# Designing a minibinder against a DUF2190 family protein from Mailhella

An isoleucine on a β-strand is the landmark of this site on the DUF2190 family protein from Mailhella. Its branched side chain offers a greasy surface, while its backbone is available for hydrogen bonding. The target sequence used here may be just one domain of the protein, and the binder is a 64-residue miniprotein.

Target sequence: MQNKIQGTHLVIYAPSSTPVKGGDLVKLGDSFYGVAVNDLAVNETGIVDTDGVFELPKATGAVTQGAPLYVGSDGKVTATATDKAYCGRAFAAAGGSDATVKVMLNFGVDPSAYNAG

Starting binder: SVVAMPNEEMTEANLYVDGVYKGTIEEEYDGRLYAYDINGNLLSDKSYDDIFDAVKDIVKILLQ

Predicted structure:
Amino acid sequence: MQNKIQGTHLVIYAPSSTPVKGGDLVKLGDSFYGVAVNDLAVNETGIVDTDGVFELPKATGAVTQGAPLYVGSDGKVTATATDKAYCGRAFAAAGGSDATVKVMLNFGVDPSAYNAG
Amino acid sequence: SVVAMPNEEMTEANLYVDGVYKGTIEEEYDGRLYAYDINGNLLSDKSYDDIFDAVKDIVKILLQ
């Protein structure tokens, strides 16, 4: 089906090993994230939102507006790209000690990446 | 994890387990949703009228 539309705003998700809480950032694929709408037990099905501006936990370090953002191994958002997956852009600046950052989820392009095969 | 990637109309979805494609949910002419594996065989004898209910039920099958 050549003209099938892809990239819906909502994804249906079930965690397989670790439960999630509503508002959690969840990995859906390589550099593709969503935010769980509700708490989900293991094997419980729910909605994950992939589009919008979300207030998410931030690693230590200041973030400028528009900065490319990445997800660390602790699940926190950081401007430090090394060995981390892209998740979007900063909607607003956040101070170095701020606990959260507003993220335009799955927005823009990862400036640290290449399309080389 | 199980990820279902629905279309905007919520009438079909691609199904993945840990990033591996496992099948589809599709709307048939009767207006109901059915789930198929990668070979086109039914994953369940049930039909569904809502894609969330379909995925909820199929998650149990896919994670066996």
């Amino acid at each position: 089906m050549q003209n099938k539309i892809q990239g819906t705003h909502l994804v249906i998700y079930a965690p397989s090993s670790t439960p999630v809480k509503g508002g959690d950032l969840v990995k859906l694929g390589d550099s593709f994230y969503g935010v769980a709408v509700n708490d989900l037990a293991v094997n419980e099905t729910g909605i994950v939102d992939t589009d919008g501006v979300f207030e998410l936990p931030k690693a230590t370090g200041a973030v400028t507006q528009g900065a490319p953002l990445y997800v660390g191994s602790d699940g926190k958002v950081t401007a430090t790209a090394t060995d981390k997956a892209y998740c979007g852009r900063a909607f607003a600046a956040a101070g170095g000690s701020d606990a959260t950052v507003k993220v335009m989820l799955n927005f823009g392009v990862d400036p640290s990446a290449y399309n080389a095969g | 994890s199980v990820v279902a990637m629905p279309n905007e109309e919520m009438t079909e979805a691609n199904l993945y387990v840990d990033g591996v494609y496992k099948g589809t949910i599709e709307e048939e002419y009767d207006g109901r949703l059915y789930a198929y594996d990668i070979n086109g065989n039914l994953l369940s004898d049930k039909s569904y009228d809502d894609i969330f209910d379909a995925v909820k039920d199929i998650v149990k099958i896919l994670l066996q």

That isoleucine is the target's Ile12. In the starting model, the binder's first strand runs alongside it, with backbone hydrogen bonds from binder Val2 to target Ala14 and from binder Ala4 to Ile12. The binder's helix covers Ile12 with Phe52 and Val55.

All the structures and effects described here are predictions from models, untested by experiment. Each mutant is built from, and compared with, the current lead, meaning the best design up to that point. Substitutions always refer to the binder.

## P6V and M10K

In the binder's first strand, Pro6 only grazes target Leu10, Val11 and Ile12, while Met10, in the following loop, rests against target Leu10. With valine and lysine in their places, predicted affinity rises, and this mutant becomes the lead.

Val6 forms a backbone hydrogen bond with target Leu10 and lies against both Leu10 and Ile12. Lys10 hardly reaches Leu10, and binder Val59 loses touch with target Asn43. Proline has no backbone NH to donate, so its replacement plausibly extends the strand pairing, though the two substitutions are not tested separately.

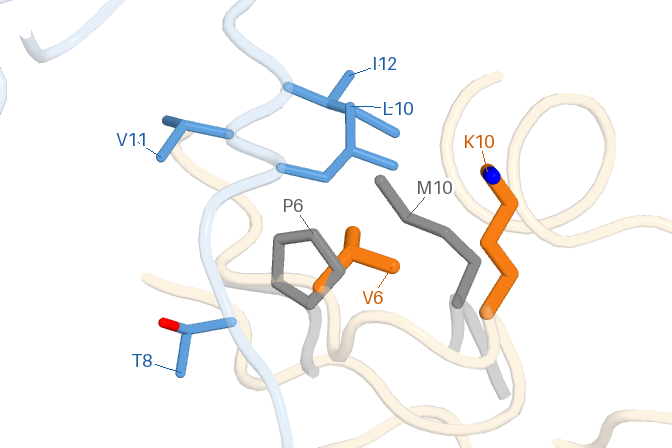
P6V and M10K beside target Leu10, Val11 and Ile12, with old side chains in gray, new ones in orange and target residues in blue. Throughout, dashed lines are the polar contacts of just the one model drawn; the text follows the consensus of the predictions, so the two can differ.

## A4E and L63E

Binder Ala4 pairs through its backbone with target Ile12, and Leu63, at the end of the helix, contacts target Ser16 and Asn43. Making both glutamate is expected to reduce affinity sharply, so the lead is unchanged.

The model no longer places the binder reliably, leaving no new contacts to interpret. A carboxylate beside Ile12 could be costly to strip of water, but either substitution might be responsible.

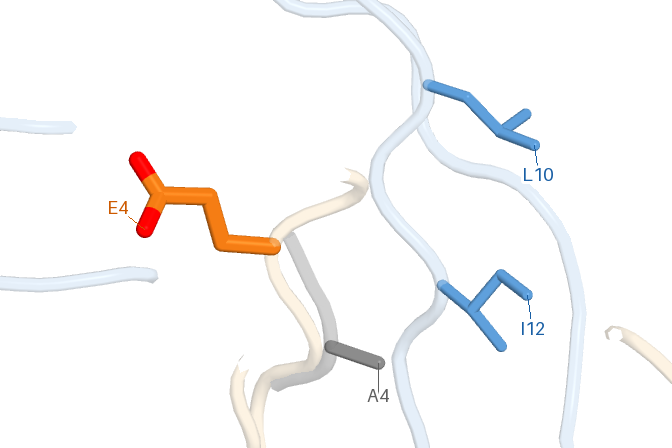
A4E, overlaid on the lead's pose, near target Leu10 and Ile12.

## E8R and E9V

These substitutions fall in the loop after the binder's first strand. Glu8 lies against target Gly7 and shares a backbone hydrogen bond with it, whereas Glu9 merely brushes that glycine. Predicted affinity falls steeply, and the mutant is set aside.

No dependable bound arrangement emerges. Together the changes remove two negative charges, add a positive one and put a β-branched residue in the loop, any of which might disturb its fit.

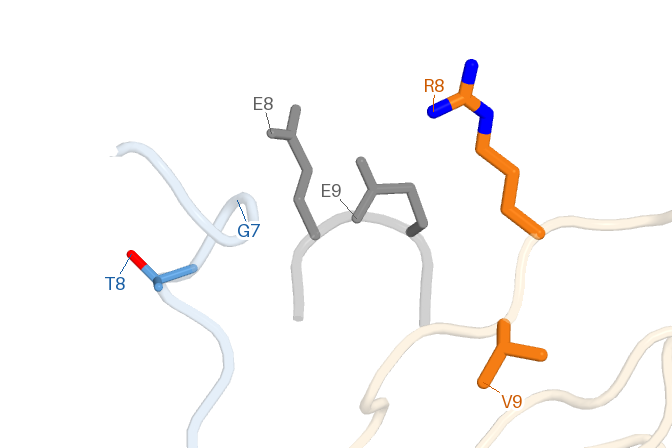
E8R and E9V, superimposed on the lead's pose, with target Gly7 and Thr8.

## A4F

Here the binder's Ala4, with its backbone hydrogen bond to target Ile12, becomes a much larger phenylalanine. The modelled interaction is essentially unchanged, and the lead keeps its alanine.

Phe4 preserves the hydrogen bond and lays its ring against Ile12. In the helix, binder Val55 gains contact with target Thr45, and Val59 with Asn43. Position 4 evidently has room for a large nonpolar group, but the contacts do not explain why filling that room brings no gain.

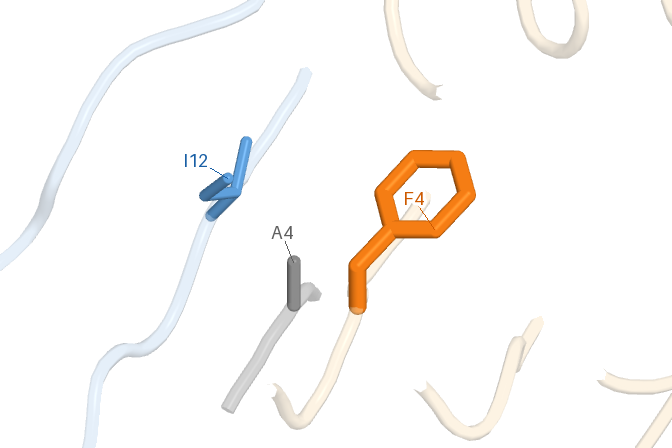
A4F next to target Ile12.

## M5Y

Met5, in the binder's first strand, sits against target Val11 and Phe32. Replacing it with tyrosine is expected to enhance affinity, and the mutant takes over as lead.

Tyr5 retains both contacts and gains a backbone-mediated hydrogen bond with target Gln6. The advantage comes even though binder Val59 leaves target Ala14 and Leu63 leaves Ser16. A flat aromatic ring probably suits the Val11 and Phe32 patch better than flexible methionine, which has more freedom to lose on binding.

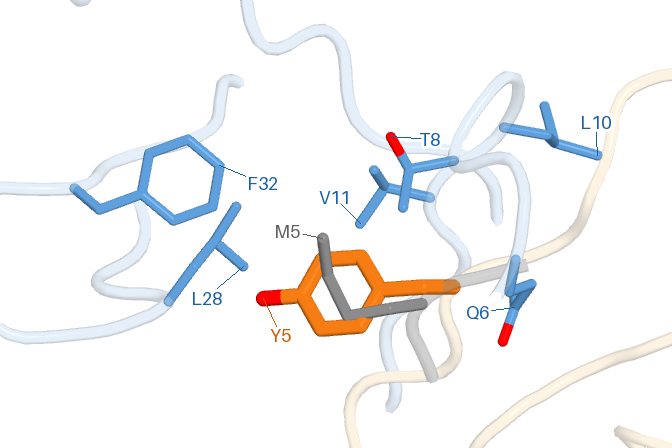
M5Y with target Gln6, Val11, Leu28 and Phe32.

## V6Y

Binder Val6 now makes backbone hydrogen bonds with target His9 and Leu10, and its side chain meets Leu10 and Ile12. With tyrosine here, the modelled interaction gets much weaker, so valine stays.

The binder's position on the target becomes uncertain. Neighbouring side chains in a strand point to opposite faces, so a ring that suits position 5 meets different surroundings at position 6. The likely problem is too much bulk beside Leu10 and Ile12.

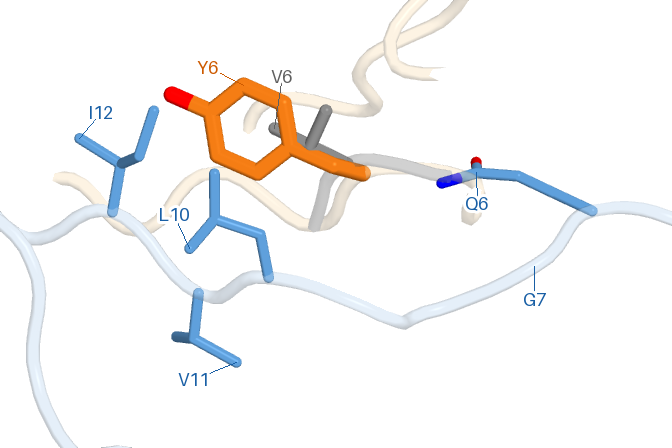
V6Y, placed on the lead's pose, among target Leu10, Val11 and Ile12.

## F52M

From the binder's helix, Phe52 reaches target Leu10, Ile12 and Ile47. When it becomes methionine, predicted affinity falls, and the lead retains phenylalanine.

Met52 holds on to Ile12 alone. Both side chains are hydrophobic, so shape is the probable difference: a broad ring can span this aliphatic cluster, while a slender chain covers only part of it.

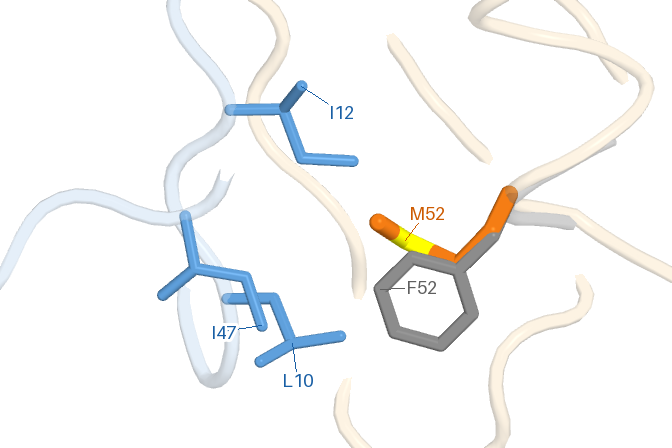
F52M facing target Leu10, Ile12 and Ile47.

## E8M

In the current lead, the binder's loop residue Glu8 rests against target His9. Methionine at this position is expected to reduce affinity greatly and is not kept.

The model cannot settle on a bound position. Because this substitution stands alone, it shows that position 8 is sensitive, and suggests that E8R could account for the earlier loop result. The carboxylate may interact favorably with His9 or help shape the loop, though the contacts establish neither.

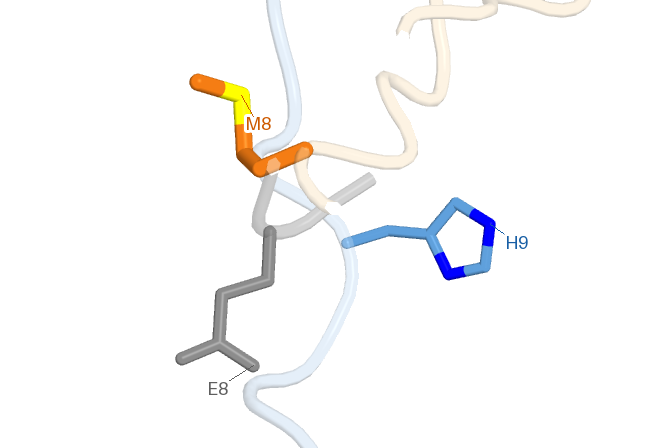
E8M beside target His9.

## K10M and Y16W

Binder Lys10 only skims target Leu10, and Tyr16, in the second strand, has no consistent contact with the target. Restoring methionine at 10 and introducing tryptophan at 16 makes the modelled interaction stronger. Both are carried forward in the new lead.

Met10 settles back against Leu10, while Trp16 remains out of steady contact. An uncharged, greasy side chain is a natural partner for leucine, which also hints that P6V drove the gain in the first mutant. Still, Trp16 could act through the binder's own fold, so the credit cannot be divided.

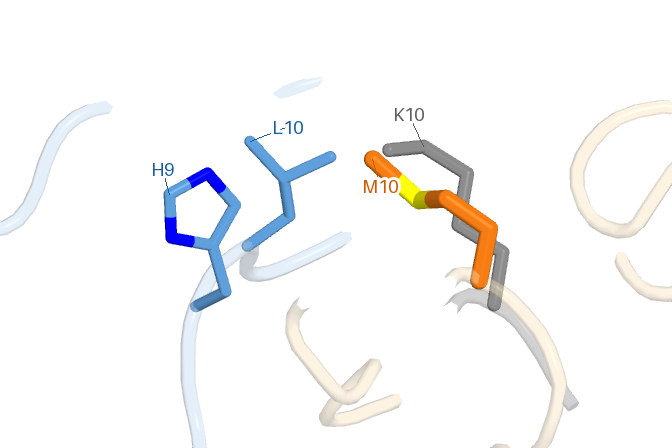
K10M near target His9 and Leu10.

## N7L and D18L

Two polar loop residues of the binder become leucine: Asn7, which lies against target Gly7, and Asp18, which just reaches target Ser16. Predicted affinity falls a long way, and neither substitution is adopted.

There is no trustworthy complex to inspect. Asparagine and aspartate often stabilize turns through local hydrogen bonds and backbone angles that leucine adopts less readily. Either loop might therefore have lost its shape.

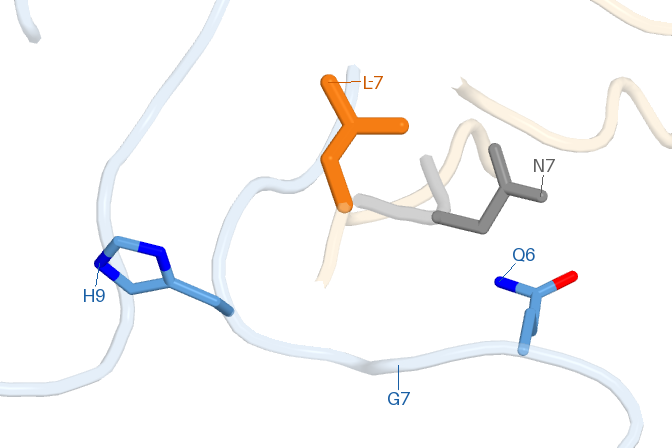
N7L with target Gln6, Gly7 and His9.

## Y5I and D18I

Binder Tyr5 contacts target Val11 and Phe32 and hydrogen-bonds with Gln6, while Asp18 sits at the fringe near target Ser16. Isoleucine at both positions gives a weaker modelled interaction, and the current lead stands.

Ile5 keeps the Gln6 bond but touches target Thr8 instead of Val11 and Phe32. Ile18 makes no lasting contact, and binder Val3 loses target Tyr13. Isoleucine may be too short to reach the patch that both methionine and tyrosine cover, although D18I could also contribute.

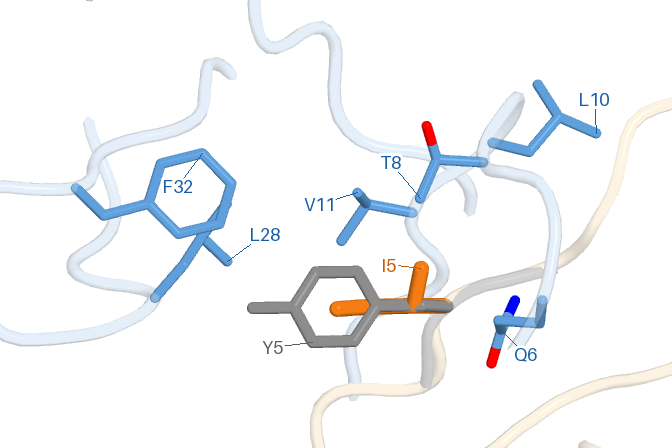
Y5I with target Gln6, Thr8, Val11 and Phe32.

## V55I

Val55, in the binder's helix, leans on target Ile12. Lengthening it to isoleucine leaves predicted affinity about level, so valine is retained.

Ile55 still meets Ile12, but binder Val6 loses its side-chain contacts with target Leu10 and Ile12, and Phe52 loses Ile47. The extra carbon may simply nudge its neighbours aside, rearranging the interface without improving it.

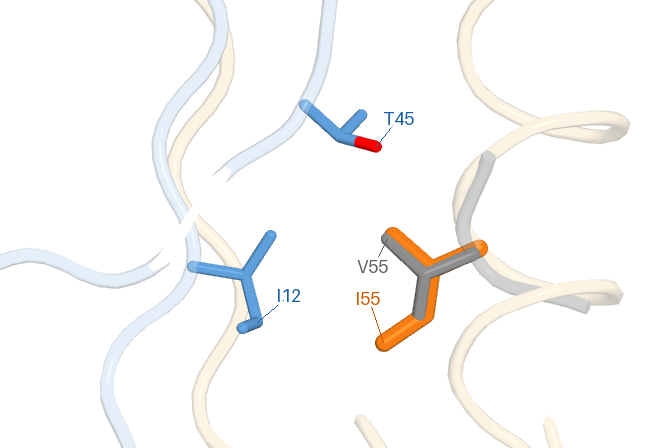
V55I near target Ile12 and Thr45.

## V6L and N7D

Binder Val6 pairs with the backbone of target His9 and Leu10 and contacts Leu10 and Ile12, while Asn7 adjoins target Gly7. Changing them to leucine and aspartate is expected to reduce affinity, and the lead stays as it is.

Both new residues reproduce the old contacts, but binder Val3 slips off target Tyr13 and Phe52 off Ile47. Leucine is larger than valine and less inclined to form strands, so it may shift the fit, consistent with the crowding proposed for tyrosine. The new charge at position 7 is another possible cause.

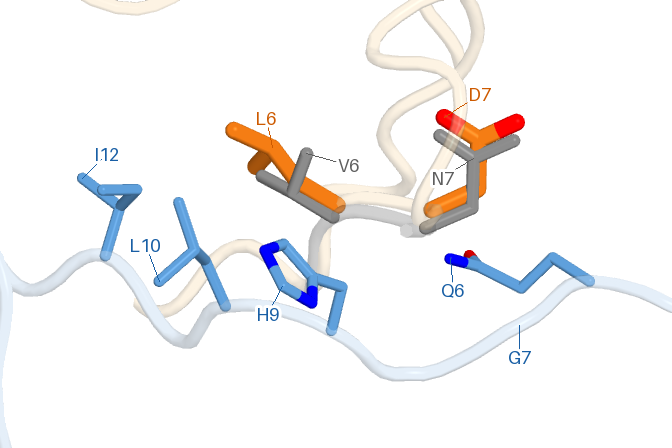
V6L and N7D alongside target Gly7, His9, Leu10 and Ile12.

## A4N and E8Q

This mutant puts amide side chains at binder Ala4, the backbone partner of target Ile12, and at Glu8, which touches target His9. The modelled interaction gets far weaker, and both substitutions are dropped.

The binder has no well-defined placement. Glutamine keeps glutamate's shape without its charge, so the result fits a need for an acid at position 8. However, asparagine also brings a polar group next to Ile12, and the two effects cannot be separated.

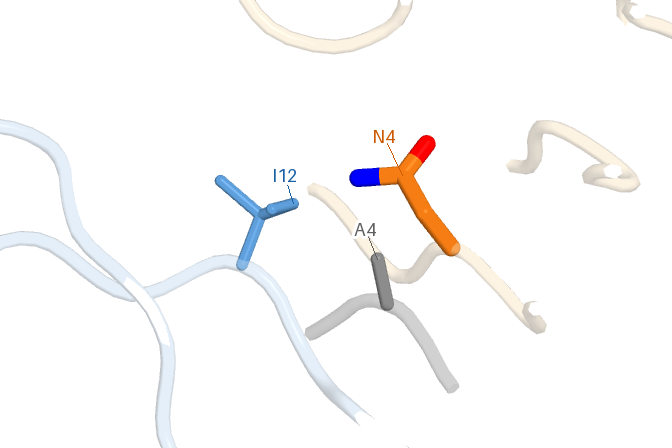
A4N beside target Ile12.

## E12K and L63T

Glu12, in the binder's second strand, makes only glancing contact with target Ile5 and Gln6, and Leu63 lies against target Asn43. With lysine and threonine in these positions, predicted affinity rises, making this mutant the lead.

Lys12 hydrogen-bonds to the backbone of Ile5, and Thr63 maintains the Asn43 contact. Binder Val3 loses target Tyr13, and the Val6 side chain loses target Leu10. Lysine can donate to a backbone carbonyl, which charged glutamate cannot, and a small polar threonine may suit Asn43. Either could underlie the gain.

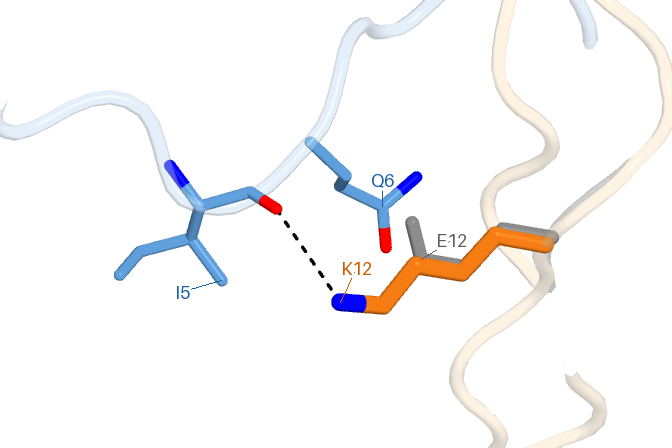
E12K with target Ile5 and Gln6.

## S1E and K56Q

The binder's Ser1 touches target Tyr13 and shares a backbone-mediated hydrogen bond with Ser16, while Lys56, in the helix, lightly brushes target Thr45. Substituting glutamate and glutamine is expected to reduce affinity, so the lead is kept.

Glu1 preserves serine's interactions and adds target Pro15, and Gln56 remains marginal. Binder Val3 and Val6 even regain target Tyr13 and Leu10, respectively. These contacts do not explain the decline, though both changes make the binder more negative.

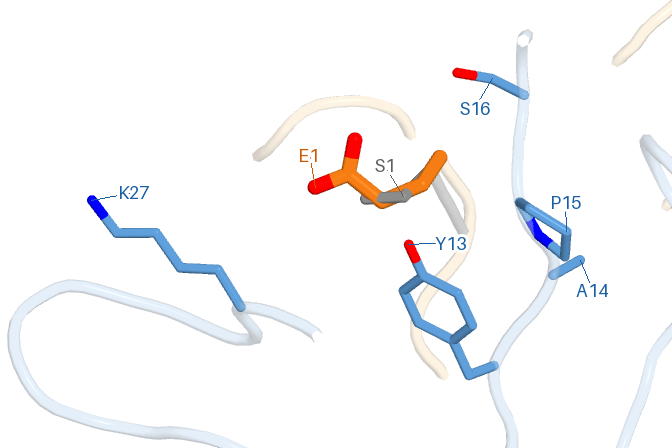
S1E near target Tyr13, Pro15, Ser16 and Lys27.

## What the target wants from a binder

The best design overall differs from the start by M5Y, P6V, E12K, Y16W and L63T. Its predicted affinity is much higher, and its interface is modelled with confidence.

Final binder: SVVAYVNEEMTKANLWVDGVYKGTIEEEYDGRLYAYDINGNLLSDKSYDDIFDAVKDIVKILTQ

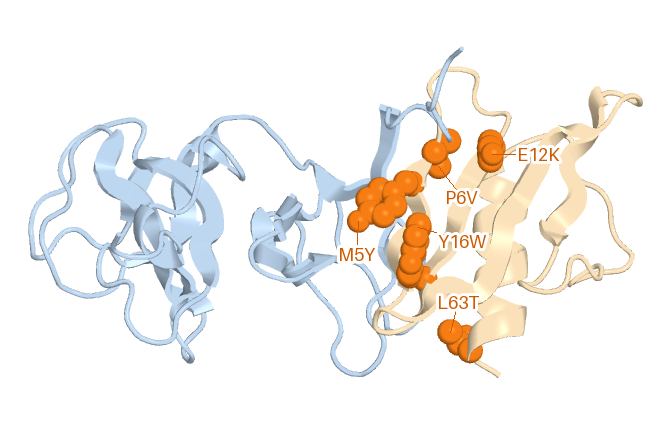
The final complex, with the target in pale blue, the binder in pale orange and side chains that differ from the start as orange spheres.

The predictions favor a binder strand that pairs with the target's backbone, with Val2 opposite Ala14, Ala4 opposite Ile12, and Val6 opposite His9 and Leu10. Along this strand, position 5 does best with an aromatic ring over target Val11 and Phe32, and position 6 with compact valine. Position 4 accepts either alanine or phenylalanine.

From the helix, the models prefer broad Phe52 across target Leu10, Ile12 and Ile47, with valine or isoleucine at 55. Around this core, they favor keeping binder Glu8 beside target His9. Binder Met10 against target Leu10, Lys12 bonded to target Ile5, Thr63 beside target Asn43, and Trp16 also belong to the best design, though each is supported only by paired substitutions.

The clearest things to avoid are a bulky ring at binder position 6, a slender chain at 52 and the loss of glutamate at 8. Polar residues at 4 and replacements for Asn7 or Asp18 also deserve caution, although they appear only alongside other changes.